# Reshaping a minibinder against a DUF1993 protein

The target is a DUF1993 domain-containing protein from Pseudomonadota.

Target sequence: MYDAAVTPCVQQLGALVGIIDKAAAHCAANKIEESALLQDRLYPDMFCLARQIRQSADFGMNTGARLAGVTPPATPAVDDTSFAAAKARVETALGFAKSLTRAQVDGAEGKTIAWTAGGNERKLKGNDYVQQFALPNFYFFVTTTYDILRHRGVPIGKRDFLGPINWL

Starting binder: MSEVLKELARRQGELPENLARLIEFYKEQAIKRGKPDTPAEEALAQLHRLYFEEGEYYPADYKWFEENKGKILEAIR

In silico complex, binder last:
């Protein structure tokens, strides 16, 4: 379970830190107000960039936290107005995800995972939670973050999104 | 913007002007999709979906939203 659920969150949160650094550098080089980029959206009823990063951090923590039965650190419940704040949020999430051990997560495949959505309790077996809910949501938010930044001309590519790959 | 909508924006970490644009967008979509008589009710339903069904949220913010749903609806009208 650890390699299927925690490892991808650690890798993608690490890549996201690098993407945020490039976004901040882009704003500085082009005299762009960071808040303008952080409030940008792909479409009116999609979350802005700052919220996409918040959701990425939250899913990056909660995936492993719920499997392990532990509480992740609290992060500010606000849309960040700077990339420094957004980076700090993602680094907190990355540090937490890295703190999870194989022993805390392995064996959760058949465990009942429960959480609340829209005021209703939701339940899935651990494998289904990871495969059907946690990782699809996580990848949605990290991809949407990438897409907003790329669309606005931040010089990032697929290598920045994927992070390091252990090619044979 | 009403006090209840300012509080909704604060709880969601949303800029008040962005919340106002979002509400107008949902009302316009409701009319466009053949619900011209209930655009405020449709916008309220779409705000609930966006904030509490699309991602992670704090349970206290959901509780507050449900307790103030009537005031939010009146402010949207």
């Amino acid at each position: 379970m650890y390699d299927a659920a925690v490892t991808p969150c650690v890798q993608q949160l690490g890549a996201l830190v690098g993407i945020i650094d490039k976004a901040a550098a882009h704003c500085a080089a082009n005299k762009i107000e960071e808040s303008a980029l952080l409030q940008d959206r792909l479409y009116p009823d999609m979350f802005c960039l700052a919220r996409q990063i918040r959701q990425s951090a939250d899913f990056g923590m909660n995936t492993g936290a719920r499997l392990a039965g532990v509480t992740p650190p609290a992060t500010p419940a606000v849309d960040d107005t700077s990339f420094a704040a957004a980076k700090a949020r993602v680094e907190t999430a990355l540090g937490f995800a890295k703190s999870l051990t194989r022993a805390q997560v392995d064996g959760a495949e058949g465990k009942t995972i429960a959480w609340t959505a829209g005021g209703n309790e939701r339940k899935l077996k651990g494998n289904d939670y990871v495969q059907q809910f946690a990782l699809p949501n996580f990848y949605f938010f990290v991809t949407t973050t990438y897409d907003i930044l790329r669309h606005r001309g931040v010089p990032i590519g697929k290598r920045d999104f994927l992070g390091p790959i252990n090619w044979l | 913007m009403s006090e209840v909508l300012k509080e909704l924006a604060r709880r969601q970490g949303e800029l008040p002007e962005n919340l106002a644009r979002l509400i107008e967008f949902y009302k316009e979509q409701a009319i466009k999709r053949g619900k011209p008589d209930t655009p405020a009710e449709e916008a309220l339903a779409q705000l609930h979906r966006l904030y509490f069904e699309e991602g992670e949220y704090y349970p206290a913010d959901y509780k507050w939203f449900e307790e103030n749903k009537g005031k939010i609806l009146e402010a949207i009208r």

All structures and binding changes here are computed, and no experiment has checked them.

## The binder's two contact loops

What happens when the binder takes R11→Q, E14→R and E56→D? The step is predicted to be severely damaging, and the model cannot place the variant reliably. R11 only grazes target A77, but E14 forms a salt bridge with target R41, which an arginine would probably repel. E56 reaches target R66 while packing against target D58 and F59, and aspartate is one carbon shorter. Either change could contribute.

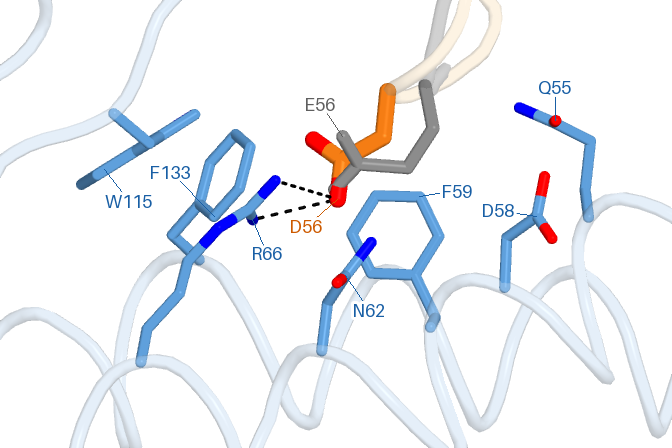
Binder E56→D beside target Q55, D58, F59, N62 and R66, with the old side chain gray, the new one orange and the target blue. These views use one predicted model apiece and draw its polar contacts as dashes; a bond that most other predictions lack is treated as absent in the text.

How does the binder fare with Q12→K, G55→L and Y57→L? By the model, it is far less likely to bind, and its position becomes uncertain. Binder Q12 hydrogen-bonds through its backbone to target R51 and R54, an unwelcoming neighborhood for a positive lysine. Binder Y57 hydrogen-bonds to the target backbone at T116, A117 and G118, which leucine's side chain cannot do. Leucine at binder 55 also adds bulk where glycine had none.

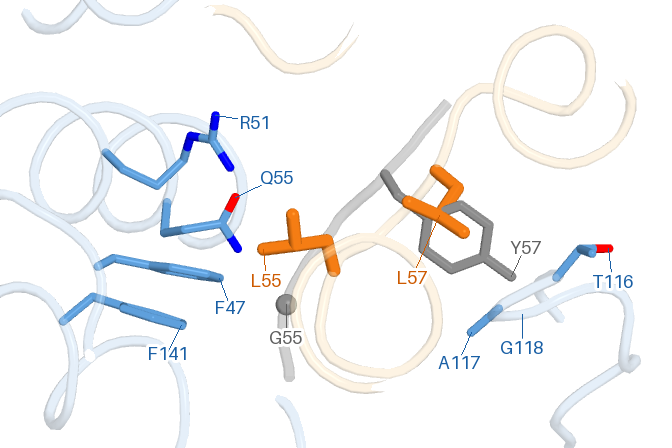
Binder Y57→L and G55→L near target F47, Q55, T116, A117 and G118.

What does L15→T do on its own? The swap is predicted to be tolerated, but is not kept. Binder L15 rests against target Q39, which the smaller threonine hardly reaches, while binder E56 picks up a hydrogen bond to target N62. The packing at Q39 appears dispensable.

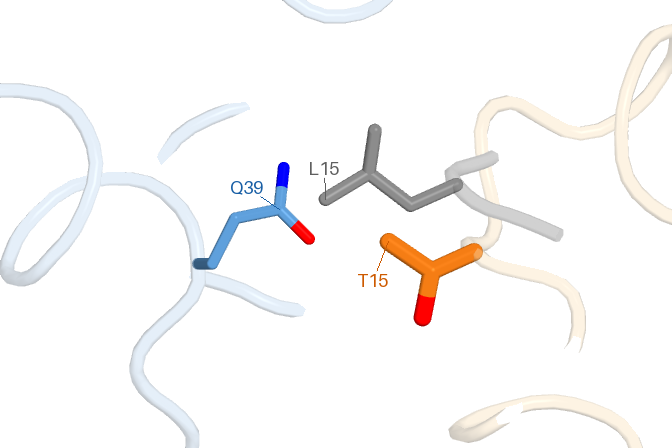
Binder L15→T next to target Q39.

What follows from R11→W, E14→N and G55→M? Heavy damage is predicted, with no dependable binding geometry. Neutral asparagine cannot reproduce binder E14's salt bridge to target R41. Methionine may crowd the spot where binder G55 skims target Q55, F59 and F141, and tryptophan puts a large ring at a marginal contact. Their effects cannot be separated.

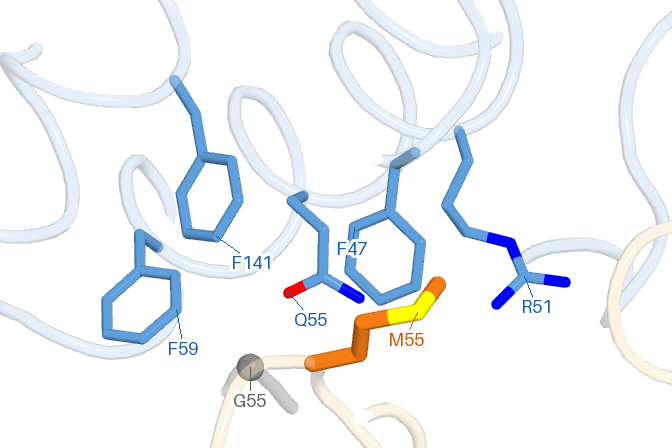
Binder G55→M, laid onto the earlier design's pose, among target F47, R51, Q55, F59 and F141.

## Around target D45, F47 and A77

How do L15→Y, L50→K and E54→D compare with the best design so far, still the starting binder? By the model, the variant is about as likely to bind, and it is set aside. Binder Y15 covers target Q39 as leucine did. K50 preserves packing on target F47, plausibly through its hydrocarbon stem, and adds a hydrogen bond to the backbone of target D45. Either acid at binder 54 merely brushes target N137 and F141.

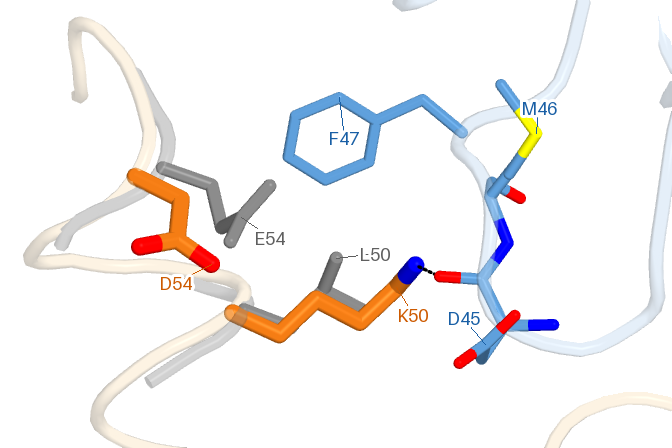
Binder L50→K and E54→D, with target D45, M46 and F47.

Suppose L15→T is combined with Y26→L and Y58→P? This step is predicted to be advantageous, and all three swaps are carried forward. The contacts do not explain it: binder 15 leaves target Q39, binder 26 loosens from target D45, and binder 58 gives up packing on target A77 and a hydrogen bond to the T75 backbone. Proline may stiffen the loop usefully. Since L15→T alone made little difference, the other swaps probably matter more.

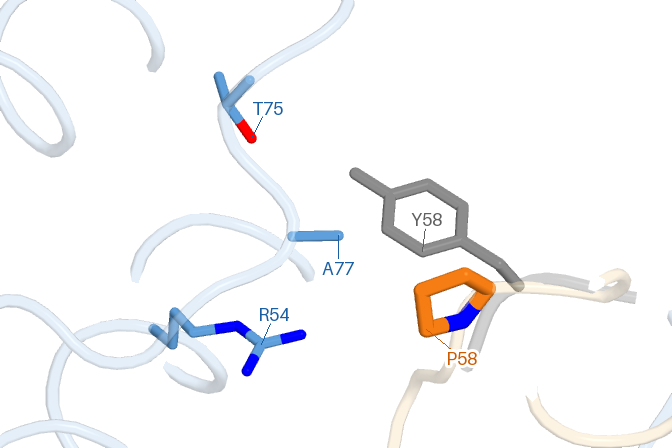
Binder Y58→P near target R54, T75 and A77.

What is the effect of G13→Q, L26→T and Y57→V? The variant is less likely to bind, by the model, and is dropped. Binder Q13 gains hydrogen bonds to target R54 and the backbone of A77 and D79, and packs against V78. However, T26 loses its faint touch on target D45, V57 abandons tyrosine's bonds to the target's T116–G118 backbone, and binder Q12 loses a bond to target R51. Those losses may outweigh the gains.

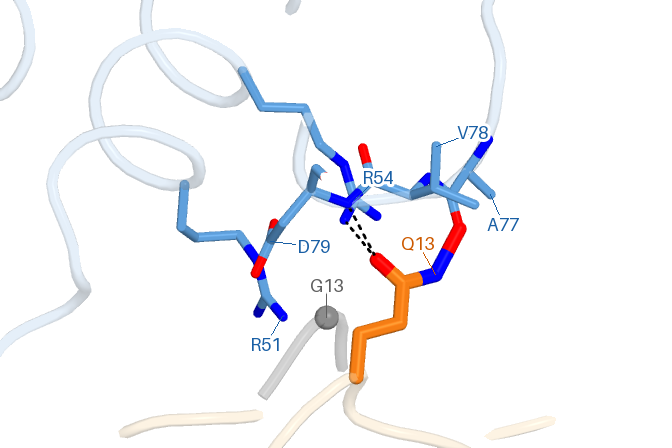
Binder G13→Q with target R51, R54, A77, V78 and D79.

Where do N18→S, G55→T and P59→E lead? The model makes this variant more likely to bind, so it becomes the best design so far. Binder T55 packs against target F47 and Q55, where glycine offered almost nothing, suggesting that a compact, branched side chain fits. S18 trades a hydrogen bond to target Q39 for a light touch on R41, and binder E59 just reaches target T116. No swap can claim the gain alone.

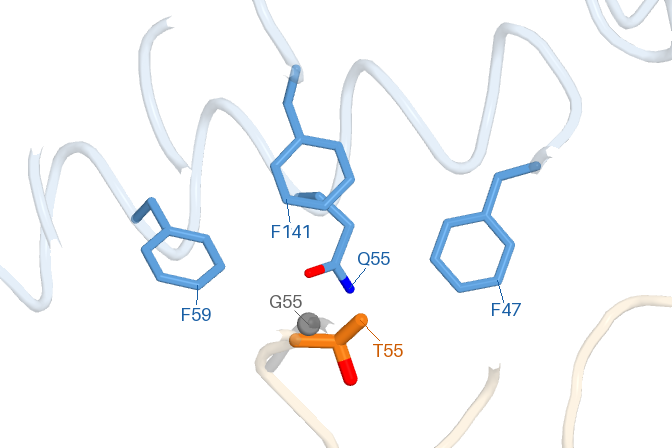
Binder G55→T among target F47, Q55, F59 and F141.

What comes of T38→S, P39→A and L50→V? The combination is predicted to be advantageous and is kept. Binder 38 and 39 make no lasting target contact before or after, while V50 packs against target D45 as well as F47. Elsewhere, binder E54 gains a salt bridge to target R122 and binder E59 settles onto T116, although binder H48 and F52 let go of G118 and Y51 leaves F47. A small repositioning of the binder may be responsible.

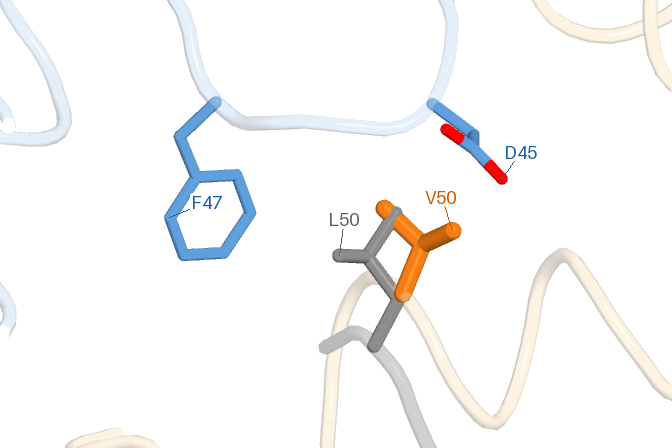
Binder L50→V against target D45 and F47.

## From the target's helical face to G118

How does the design respond to E54→L, T55→I and E56→S? Binding is predicted to be badly damaged. Binder L54 and I55 add hydrophobic contacts with target F133 and F141, respectively, but the salt bridge to target R122 disappears. S56 retains only its backbone bond to target Q55, losing glutamate's contacts with D58, F59, N62 and R66. Extra nonpolar packing seems a poor trade for two charge pairs.

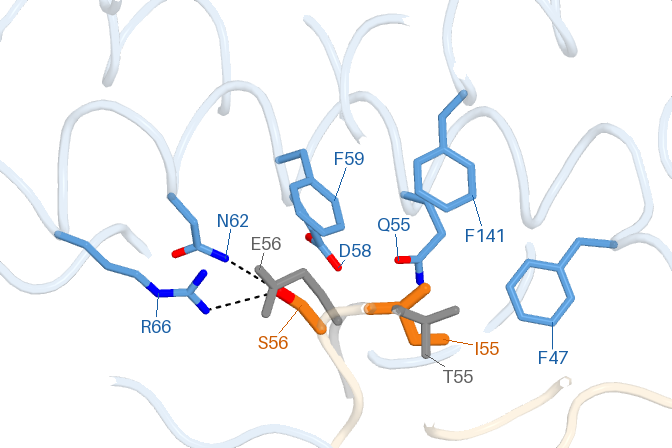
Binder E56→S and T55→I with target F47, Q55, D58, F59, N62, R66 and F141.

What about L22→R, V50→W and E59→I? By the model, binding becomes much less likely, and no trustworthy complex emerges. By now binder E59 hydrogen-bonds to the target backbone at G118 and G119, which isoleucine's side chain cannot do. Tryptophan may be too large for V50's place against target D45 and F47. Arginine at binder 22 could in principle pair with D45, but any such benefit is hidden here.

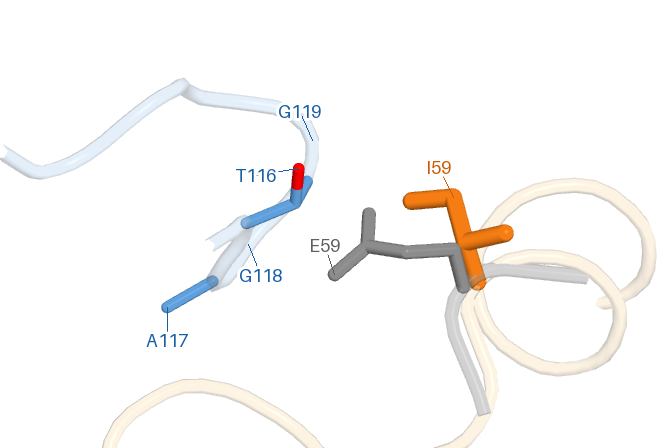
Binder E59→I beside target T116, A117, G118 and G119.

What if V50→L, T55→G and P58→Y restore three starting residues? The reversal is predicted to be strongly damaging. Binder L50 still packs against target D45 and F47, and Y58 recovers its contacts with target T75 and A77. But G55 gives up packing on F47, and binder E54 loses its bridge to target R122. This supports the three newer residues as a group, perhaps because they shape the loop together.

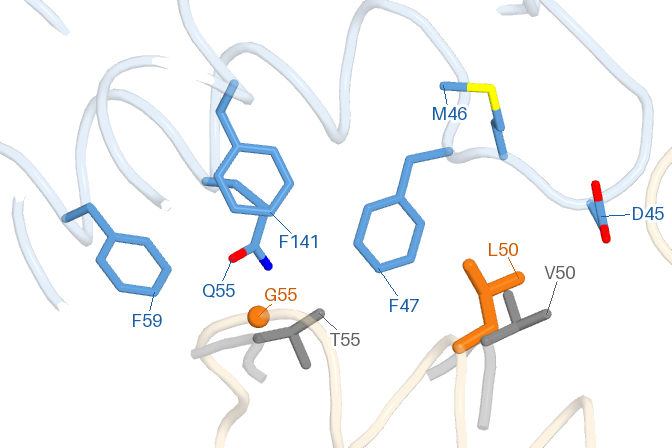
Binder V50→L and T55→G near target D45, F47, Q55, F59 and F141.

## The binder's helices and the loop at 54–58

What does the single swap A40→G do? It is predicted to be advantageous and joins the best design so far. Neither residue, early in the binder's third helix, holds a contact with the target. Binder E59 gains a hydrogen bond to the backbone of target A117, so the effect is presumably indirect, though the contacts do not show how it arises.

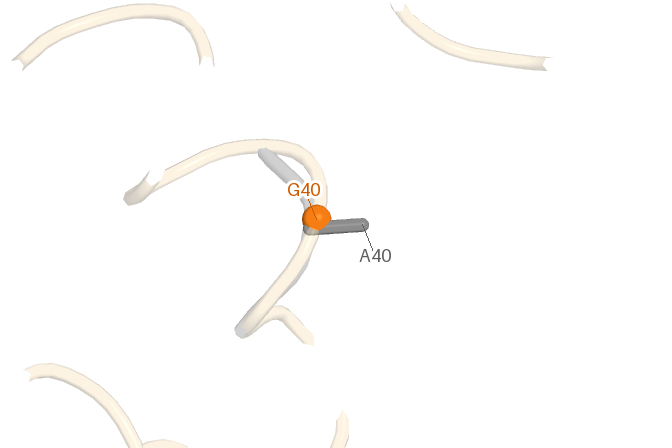
Binder A40→G, with no target residue close enough to draw.

How do F25→P, T55→L and E56→Q play out? The variant is far less likely to bind, by the model, which finds no convincing placement for it. Binder F25 lies across target Y43, P44 and D45; proline removes that ring and may disrupt the second helix. Binder Q56 keeps glutamate's length but lacks the charge for target R66, and leucine may overfill binder T55's site beside target F47.

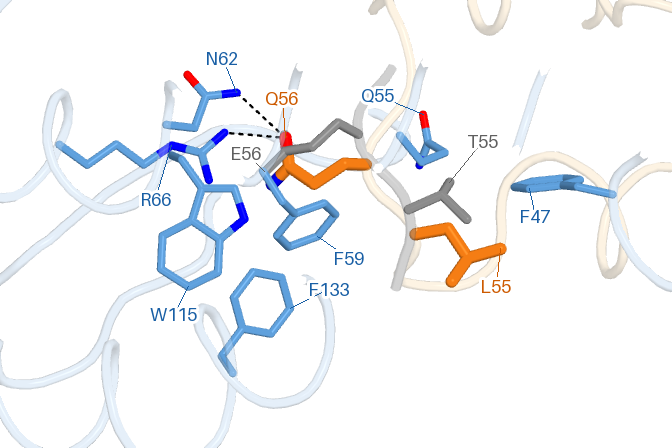
Binder E56→Q and T55→L with target F47, Q55, F59, N62 and R66.

What results from S18→E, T55→S and E56→D? The model predicts substantial damage, and the swaps are discarded. Binder E18 turns a hydrogen bond to target R41 into a salt bridge, but sits near the like charge of target D79. S55, lacking threonine's methyl group, only grazes target F47. D56 keeps its bonds to target N62 and R66 yet stops packing against D58 and N62. Looser packing and repulsion could both contribute.

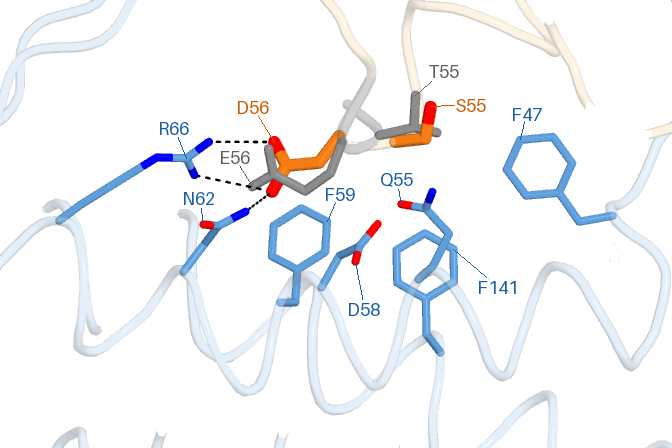
Binder E56→D and T55→S among target F47, Q55, D58, F59, N62 and R66.

## What the target wants

The best design overall carries L15→T, N18→S, Y26→L, T38→S, P39→A, A40→G, L50→V, G55→T, Y58→P and P59→E. By the model, it is far more likely to bind than the starting binder, and its interface is predicted with confidence.

Final binder: MSEVLKELARRQGETPESLARLIEFLKEQAIKRGKPDSAGEEALAQLHRVYFEETEYPEADYKWFEENKGKILEAIR

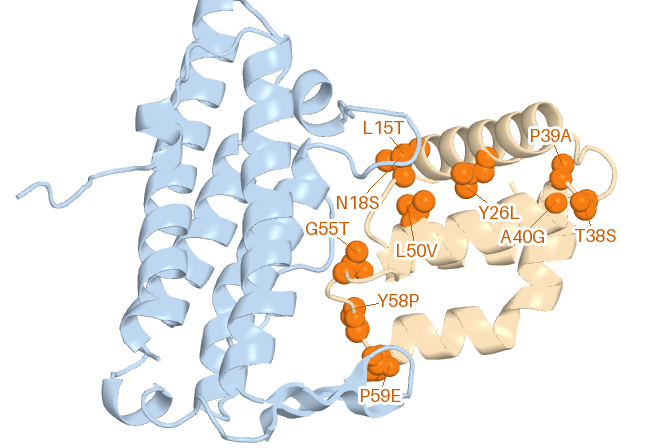
The whole final complex, with the target pale blue, the binder pale orange and side chains that differ from the start as orange spheres.

Most swaps came in groups, so preferences at single positions are inferences. The predictions favor glutamate at binder 56, packed against target D58 and F59 and bonded to N62 and R66; every variant replacing it fares much worse. They also favor acids at binder 14 and 54, facing target R41 and R122.

Against target F47, the model favors compact side chains, with valine at binder 50 and threonine at 55, alongside Y51. Binder L22 and F25 supply nonpolar cover for the target's Y43–D45 loop. The target backbone at A117–G119 suits hydrogen-bonding side chains, supplied by binder Y57 and E59, while binder Q12 engages target R51 and R54. Proline at binder 58 and glycine at 40 are favored despite offering little direct contact.

The predictions argue against positive charge at binder 12 or 14, an acid at 18 near target D79, larger hydrophobic residues at 55, aliphatic replacements at 57 or 59, and any shortening or neutralizing of binder E56.